Engineer: The target is ferrous iron transport protein A from a Bacillota bacterium.

Target sequence: MGKEKSPPPAPLTCWPAGSWGTVVDLAAEDDAQLAKLLALGIIPGVRLRILRRSPCWIIQIGFTRLALDETLARTILLLPDHPPGVSAFDRDG

Starting minibinder: SPPRYVVVAFIQKDPNKPPDPAIYISGEPKGVNVDLDIDVDDILELIPAKDDPNIGVVRLEDGTFLVYNGKTQKVEKVKAKSAEEAVEKFRKLQ

A model of the two together, with the target as the first chain:
Amino acid sequence: MGKEKSPPPAPLTCWPAGSWGTVVDLAAEDDAQLAKLLALGIIPGVRLRILRRSPCWIIQIGFTRLALDETLARTILLLPDHPPGVSAFDRDG
Amino acid sequence: SPPRYVVVAFIQKDPNKPPDPAIYISGEPKGVNVDLDIDVDDILELIPAKDDPNIGVVRLEDGTFLVYNGKTQKVEKVKAKSAEEAVEKFRKLQ
């Protein structure tokens, strides 16, 4: 009987800025796109942080920062280290 | 045909030196290192050129654009009103 359920993996584009996530899969559309993602260090098991979502995505992996368009950002499936939060600022304090 | 994309990577190998940005577009085996003083935060838009699969465009916060040709590995920073104008100016510099 599981009470501590993790959220399912979702594309990088589904998580808020500031989120930490672990890459769990790459939904690349062809082998060339997959190879490029891997060469950039976007590898299953790697931990990243979303620094910015708009006007384009900025992520950080170790000391490397990447600016990504939505096409690439959609291919990166993450499991967050913390679930995307209920807005903590819905409460007064 | 496969989706076009542009990515800019800021790789820091020496913590005491600025990162070296490199621009990649789809289908390219390697990126072009850009010896330009740009910050990842200055990047507003990443635009594959509509009429040339070898050309990618990066729109910057200050109204300039980086234009990159992956086949020739040439990059230029140009002032322009649009990505299309930036590509035209880039071609004239070639």

Analyst: All structures and binding effects here are computed, not measured, and may be mistaken.

Engineer: How does swapping the binder's Pro3→Ser stack up against the starting design, our template?

Analyst: Roughly level in predicted binding. The loop proline rests against target Glu29 and Thr71, while serine hydrogen-bonds to that glutamate instead. The trade looks even, and the template stays.

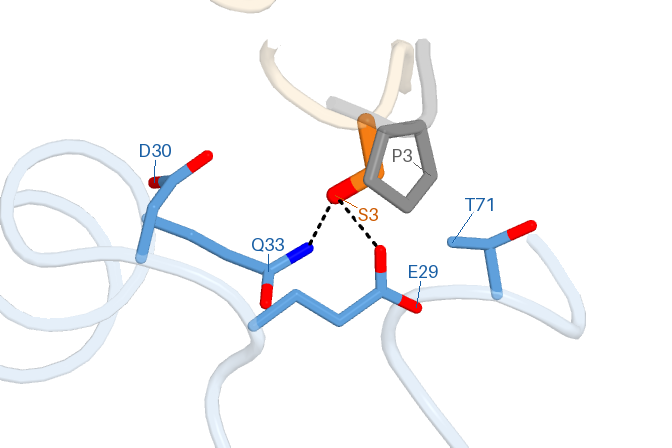
Pro3→Ser near target Glu29 and Thr71, with the old side chain gray, the new one orange and target residues blue. The close-ups each come from a single predicted structure, whose polar contacts are dashed; some don't hold up in repeat predictions, and the text doesn't count them.

Engineer: Suppose we introduce Tyr5→Arg. What happens?

Analyst: Predicted binding drops sharply. The tyrosine lies against the target's helical Lys36, Thr71 and Leu72. Arginine gains a salt bridge to target Asp69 but leaves Leu72, and binder Pro3, Val6 and Val7 lose contacts too. The ring probably seats this whole stretch, so we keep it.

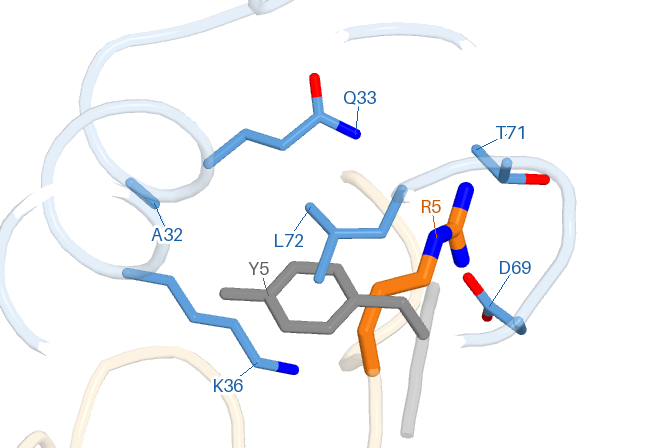
Tyr5→Arg among target Lys36, Asp69, Thr71 and Leu72.

Engineer: How is binding affected by Val40→Ile?

Analyst: Hardly at all, as modelled. This loop valine meets target Ile58 and Arg65, and the larger isoleucine also reaches Leu66 and Ala67. The extra contact brings no evident benefit, so valine stays.

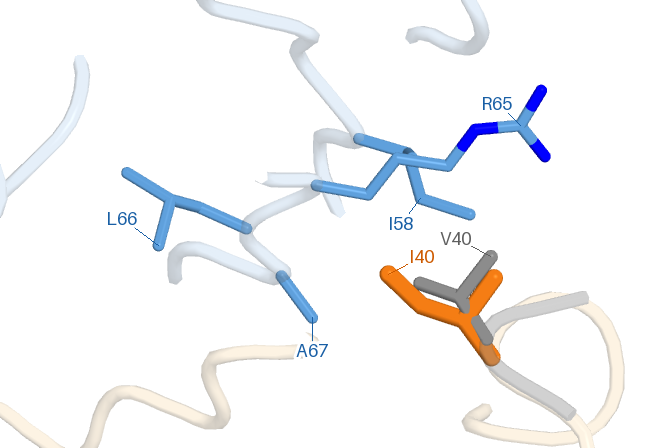
Val40→Ile beside target Ile58, Arg65, Leu66 and Ala67.

Engineer: How does Ile11→Ser with Gln12→Asn compare with the template?

Analyst: It is predicted to fall behind. Both originals, where the first strand ends, only graze the target. Asparagine gains side-chain contact and a backbone hydrogen bond with target Phe63, but binder Ile43 leaves target Ala67. Serine's weaker strand preference might contribute, though the swaps can't be separated. Neither is kept.

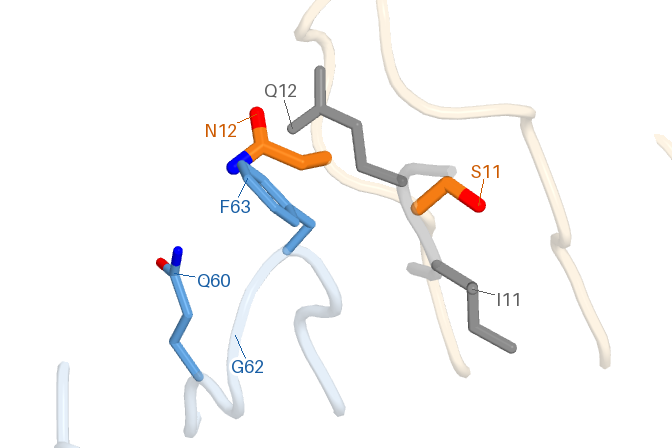
Ile11→Ser and Gln12→Asn near target Phe63, with the old binder overlaid on the new pose.

Engineer: What happens with Pro29→Asp?

Analyst: Predicted binding increases, and this becomes the template. Both loop residues hydrogen-bond to target Lys36 through their backbone, so the contacts don't explain the gain. A negative charge near the lysine may help, as might freeing the loop from proline's rigid ring.

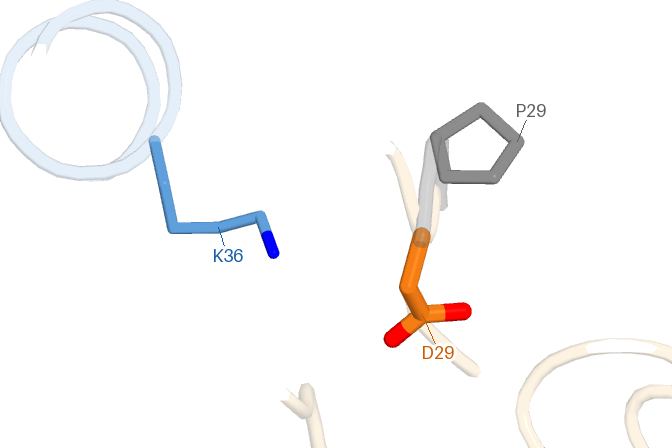
Pro29→Asp beside target Lys36.

Engineer: What is the effect of Ala9→Pro plus Tyr24→Ile?

Analyst: Strongly negative in the prediction, and the binder sits differently. Ala9 lies between binder Val8 and Phe10, whose backbones pair with a target strand, and proline could distort that pairing. On the second strand, isoleucine keeps the tyrosine's contact with target Leu40 but trades Lys36 for Leu66. Either swap could be responsible, and both are dropped.

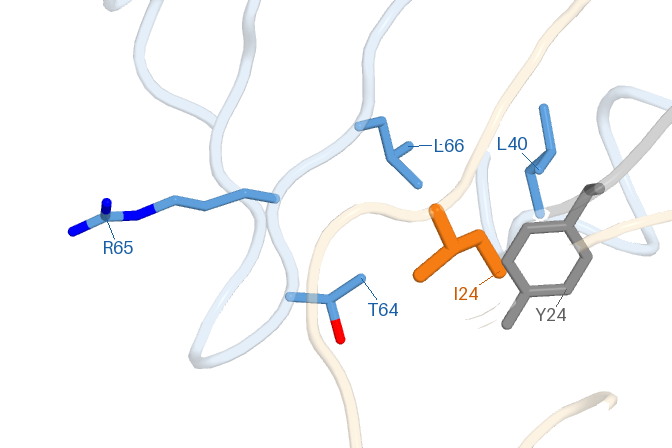
Tyr24→Ile near target Leu40 and Leu66, with the old binder overlaid on the new pose.

Engineer: Where does Leu44→Phe with Leu46→Ile stand against the template?

Analyst: Far behind in predicted binding, so we keep neither. On the third strand, phenylalanine still meets target Pro55, and isoleucine retains leucine's contacts with target Cys56, Ala67, Leu68 and Asp69. Binder Glu61 even gains a salt bridge to target Arg52, whose backbone partners shift. Contacts offer little explanation, though added bulk or different branching may fit poorly.

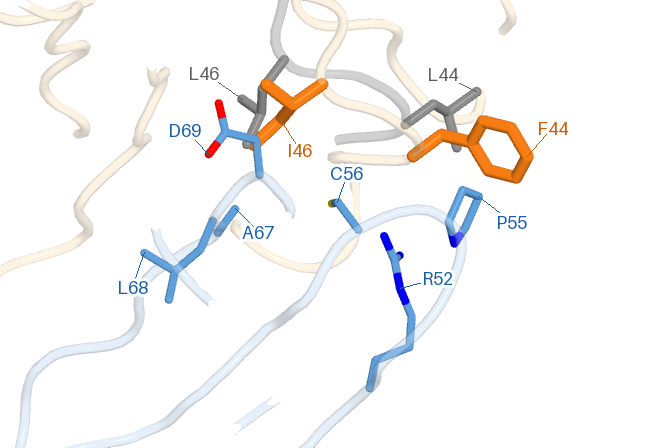
Leu44→Phe and Leu46→Ile around target Arg52, Pro55, Cys56 and Ala67.

Engineer: Say we introduce Ile25→Val and Leu44→Val. What follows?

Analyst: Modelled binding rises, and both join the template. Position 25 keeps its backbone hydrogen bond to target Lys36, and position 44 still touches target Pro55, while binder Asp41 loses its backbone bond to target Arg52. Valine suits strands, which may help, but the contacts don't reveal the cause or which swap matters.

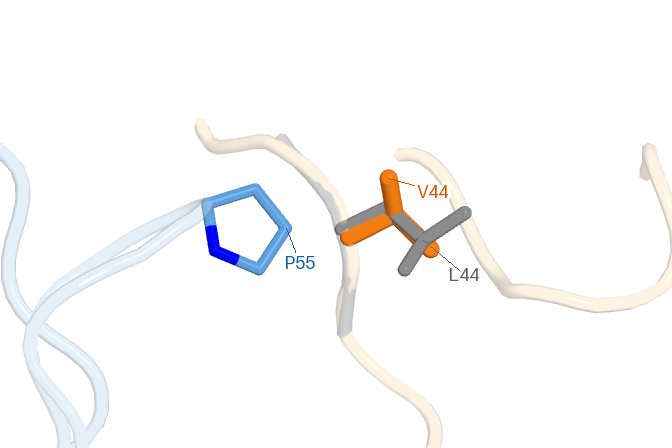
Leu44→Val against target Pro55.

Engineer: How does binding respond to Tyr5→Lys and Asp29→Glu?

Analyst: Very negatively, by the prediction. Like arginine, lysine forms a salt bridge with target Asp69 while giving up the ring's wider contacts, and neighboring binder residues loosen again. The glutamate also loses the backbone bond to target Lys36. The resemblance points to the missing tyrosine, without clearing the other swap. The template stands.

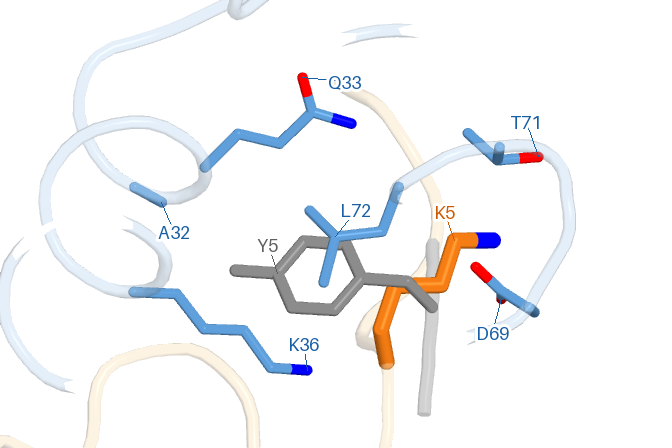
Tyr5→Lys near target Gln33, Lys36, Asp69 and Leu72.

Engineer: How does Val8→Ala with Asp41→Glu measure up?

Analyst: It trails badly in predicted binding and is set aside. Alanine keeps the backbone pairing with target Ala67, and the longer glutamate reaches target Arg65 for a salt bridge. However, binder Phe10 comes off that arginine, and binder Gly27 loses its bond to target Lys36. Alanine may support the strand less well, but neither swap is isolated.

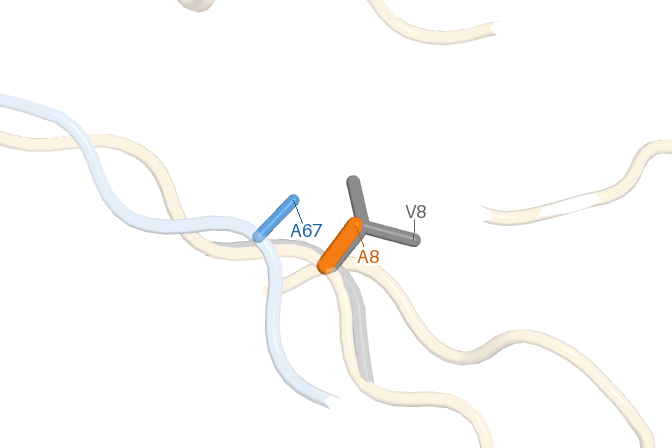
Val8→Ala opposite target Ala67.

Engineer: What if we make Tyr5→Asp and Tyr24→His?

Analyst: Binding is expected to fall steeply. Aspartate forms a salt bridge with target Lys36 but leaves Gln33 and Thr71, and the smaller histidine no longer covers target Leu40. Binder Gly27 and Asp29 also lose their backbone bonds to the lysine. The tyrosines probably shape this patch together, and both stay.

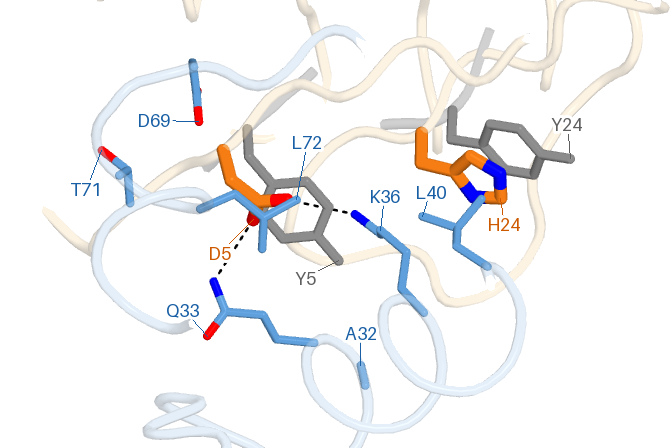
Tyr5→Asp and Tyr24→His around target Lys36, Leu40 and Leu72.

Engineer: How does Glu28→Met affect binding?

Analyst: Negatively, as computed, so it isn't kept. This loop glutamate only brushes target Ala32 and Lys36, yet with methionine, binder Val25 and Gly27 lose their backbone bonds to the lysine. The negative charge may help hold loop and lysine together.

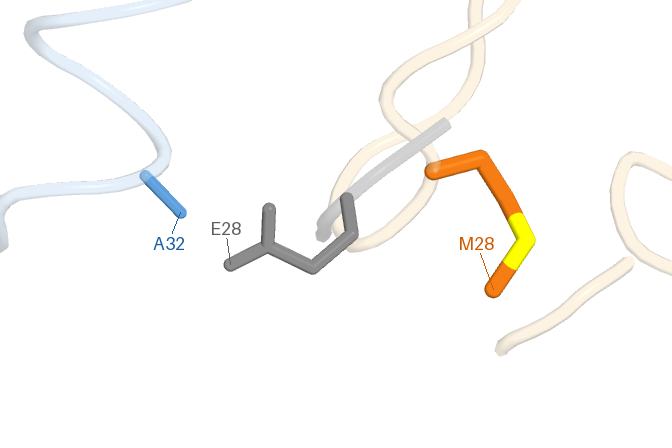
Glu28→Met near target Ala32.

Engineer: How does Ala9→Gln compare?

Analyst: About level in predicted binding. Glutamine reaches target Leu40 and Leu66, which alanine only skims, but binder Phe10 and Gln12 lose side-chain contact with target Arg65 and Phe63. These effects may cancel, and alanine stays.

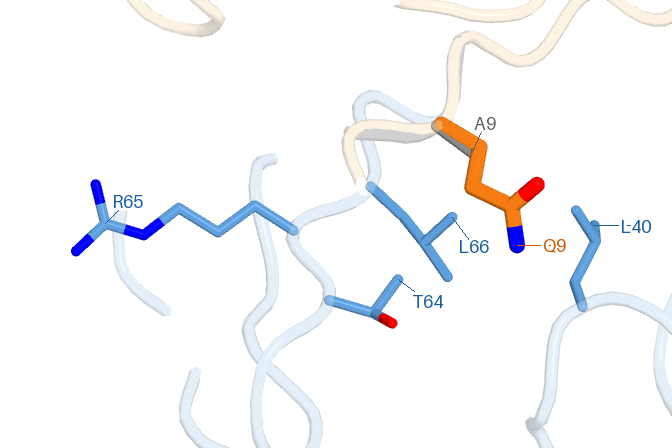
Ala9→Gln near target Leu40, Arg65 and Leu66.

Engineer: Suppose we combine Val8→Lys and Leu46→His. What happens?

Analyst: Predicted binding drops sharply, with no reliable placement of the binder, so new contacts can't be read. In the template, which we keep, Val8 pairs with target Ala67 and Leu46 nestles against the same stretch. Polar side chains plausibly suit this largely nonpolar spot poorly.

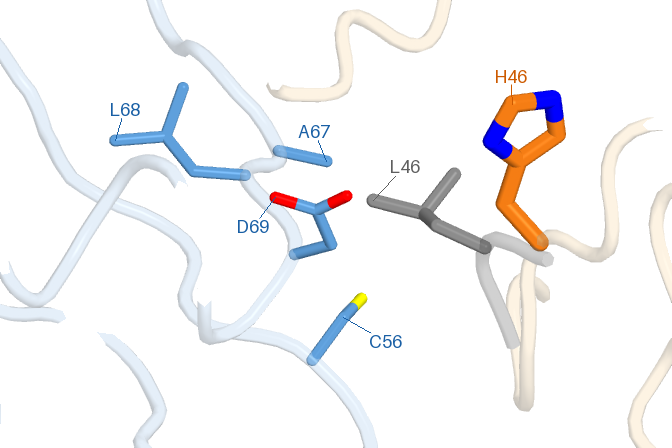
Leu46→His with target Cys56, Ala67, Leu68 and Asp69.

Engineer: What does Asp41→Asn do to binding?

Analyst: Very little, in the model. Both sit at the fringe of target Arg52 and Ile58, so this loop's charge seems dispensable here. The template is unchanged.

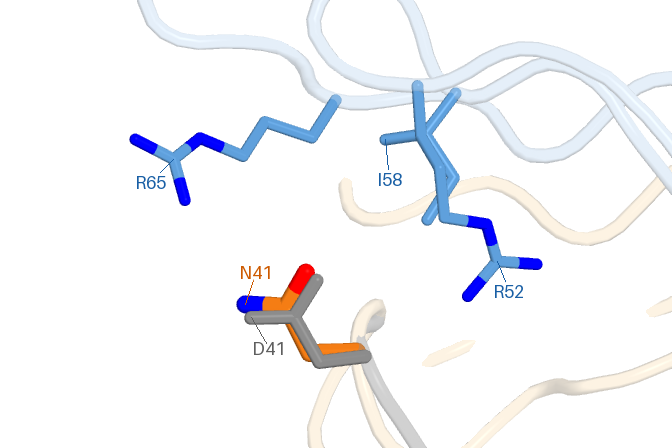
Asp41→Asn near target Arg52, Ile58 and Arg65.

Engineer: How does Gln12→Arg stack up?

Analyst: Roughly even in predicted binding. In the template, glutamine lies against target Phe63 and pairs with its backbone, whereas arginine only skirts it. That contact seems to add little, and the swap isn't adopted.

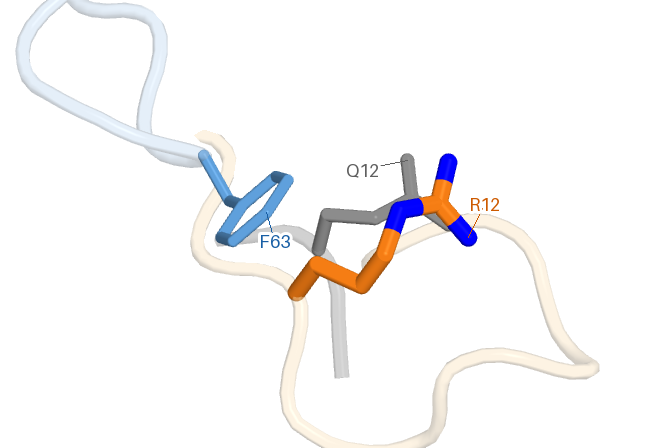
Gln12→Arg beside target Phe63.

Engineer: And if we introduce Val44→Ala?

Analyst: Computed binding stays put. Alanine gives up close contact with target Pro55, suggesting that little depends on filling this space. Valine remains.

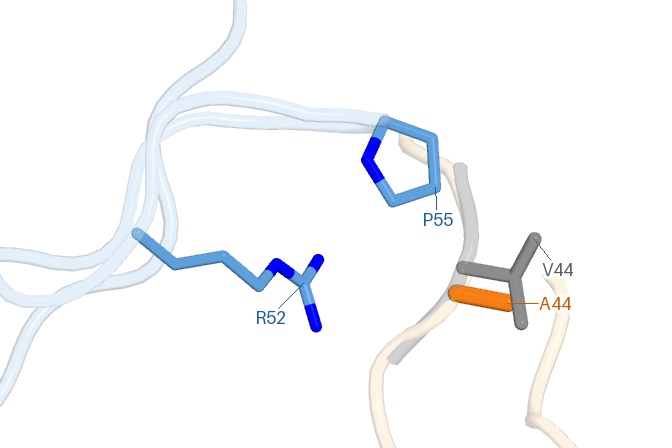
Val44→Ala near target Arg52 and Pro55.

Engineer: How is binding affected by Phe10→Asp with Glu28→Met?

Analyst: Very negatively, as predicted, and neither is kept. Aspartate preserves the backbone pairing with target Arg65 but loses the ring's contact with it. Methionine's backbone bonds to target Lys36, while binder Val25 and Gly27 again let go. Methionine alone costs less, so the aspartate probably adds harm, despite its charge complementing arginine.

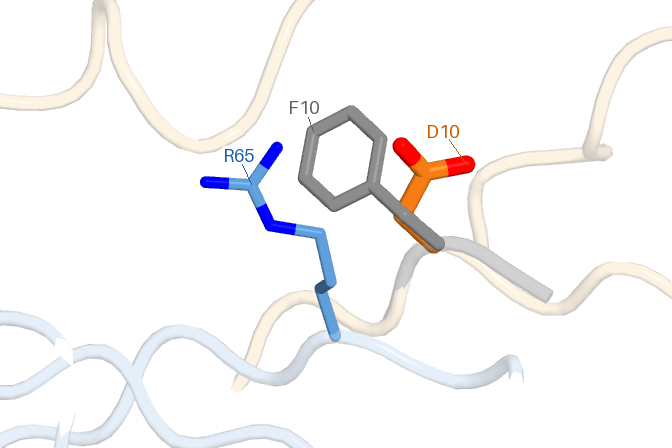
Phe10→Asp beside target Arg65.

Engineer: Where does Phe10→Gln with Asp29→Phe stand?

Analyst: Far behind the template in predicted binding. Glutamine hydrogen-bonds to target Arg65 in place of the ring contact. The new phenylalanine loses the backbone bond to target Lys36, and binder Tyr24 leaves target Lys36 and Leu40. Both regions change, so the blame can't be assigned.

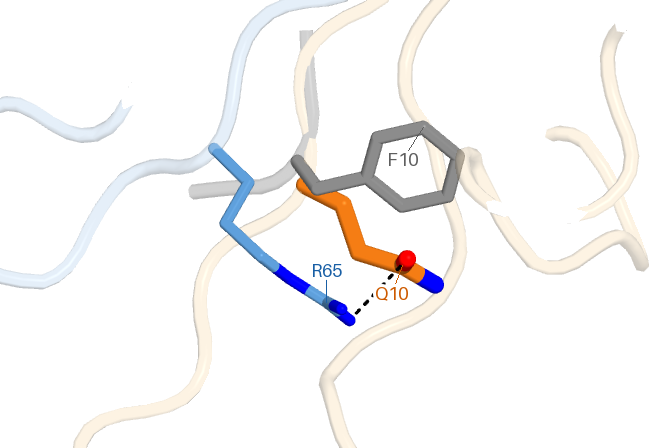
Phe10→Gln beside target Arg65.

Engineer: Which design comes out best overall?

Analyst: The template carrying Ile25→Val, Pro29→Asp and Leu44→Val. Its interface is confidently modelled, and it is predicted to bind far better than the start.

Final sequence: SPPRYVVVAFIQKDPNKPPDPAIYVSGEDKGVNVDLDIDVDDIVELIPAKDDPNIGVVRLEDGTFLVYNGKTQKVEKVKAKSAEEAVEKFRKLQ

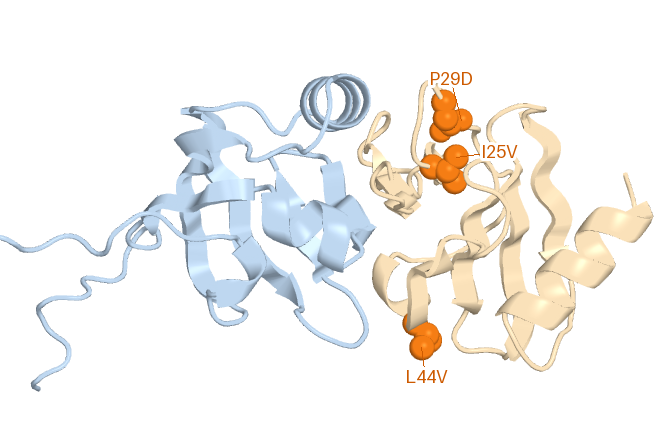
The final complex, target pale blue and binder pale orange, with side chains that differ from the start as orange spheres.

Engineer: So what does this target want from a binder?

Analyst: The predictions favor a strand that pairs with target Arg65 and Ala67 through binder Phe10 and Val8, with nonpolar Val7 and Leu46 against target Leu68 and its neighbors. They favor tyrosine at binder position 5, and probably 24, covering the helical patch around target Lys36, Leu40 and Leu72. The adjoining binder loop does best with acidic Glu28 and Asp29, presenting backbone oxygens to that lysine. Binder positions 3, 12, 40 and 41 tolerate some change, and a small side chain suffices at 44.

They disfavor trading Tyr5 for a charge, even when a salt bridge forms, and replacing Glu28 with methionine. On evidence from paired swaps only, also avoid proline within the pairing strand, polar residues at 8, 10 or 46, and bulk at 44.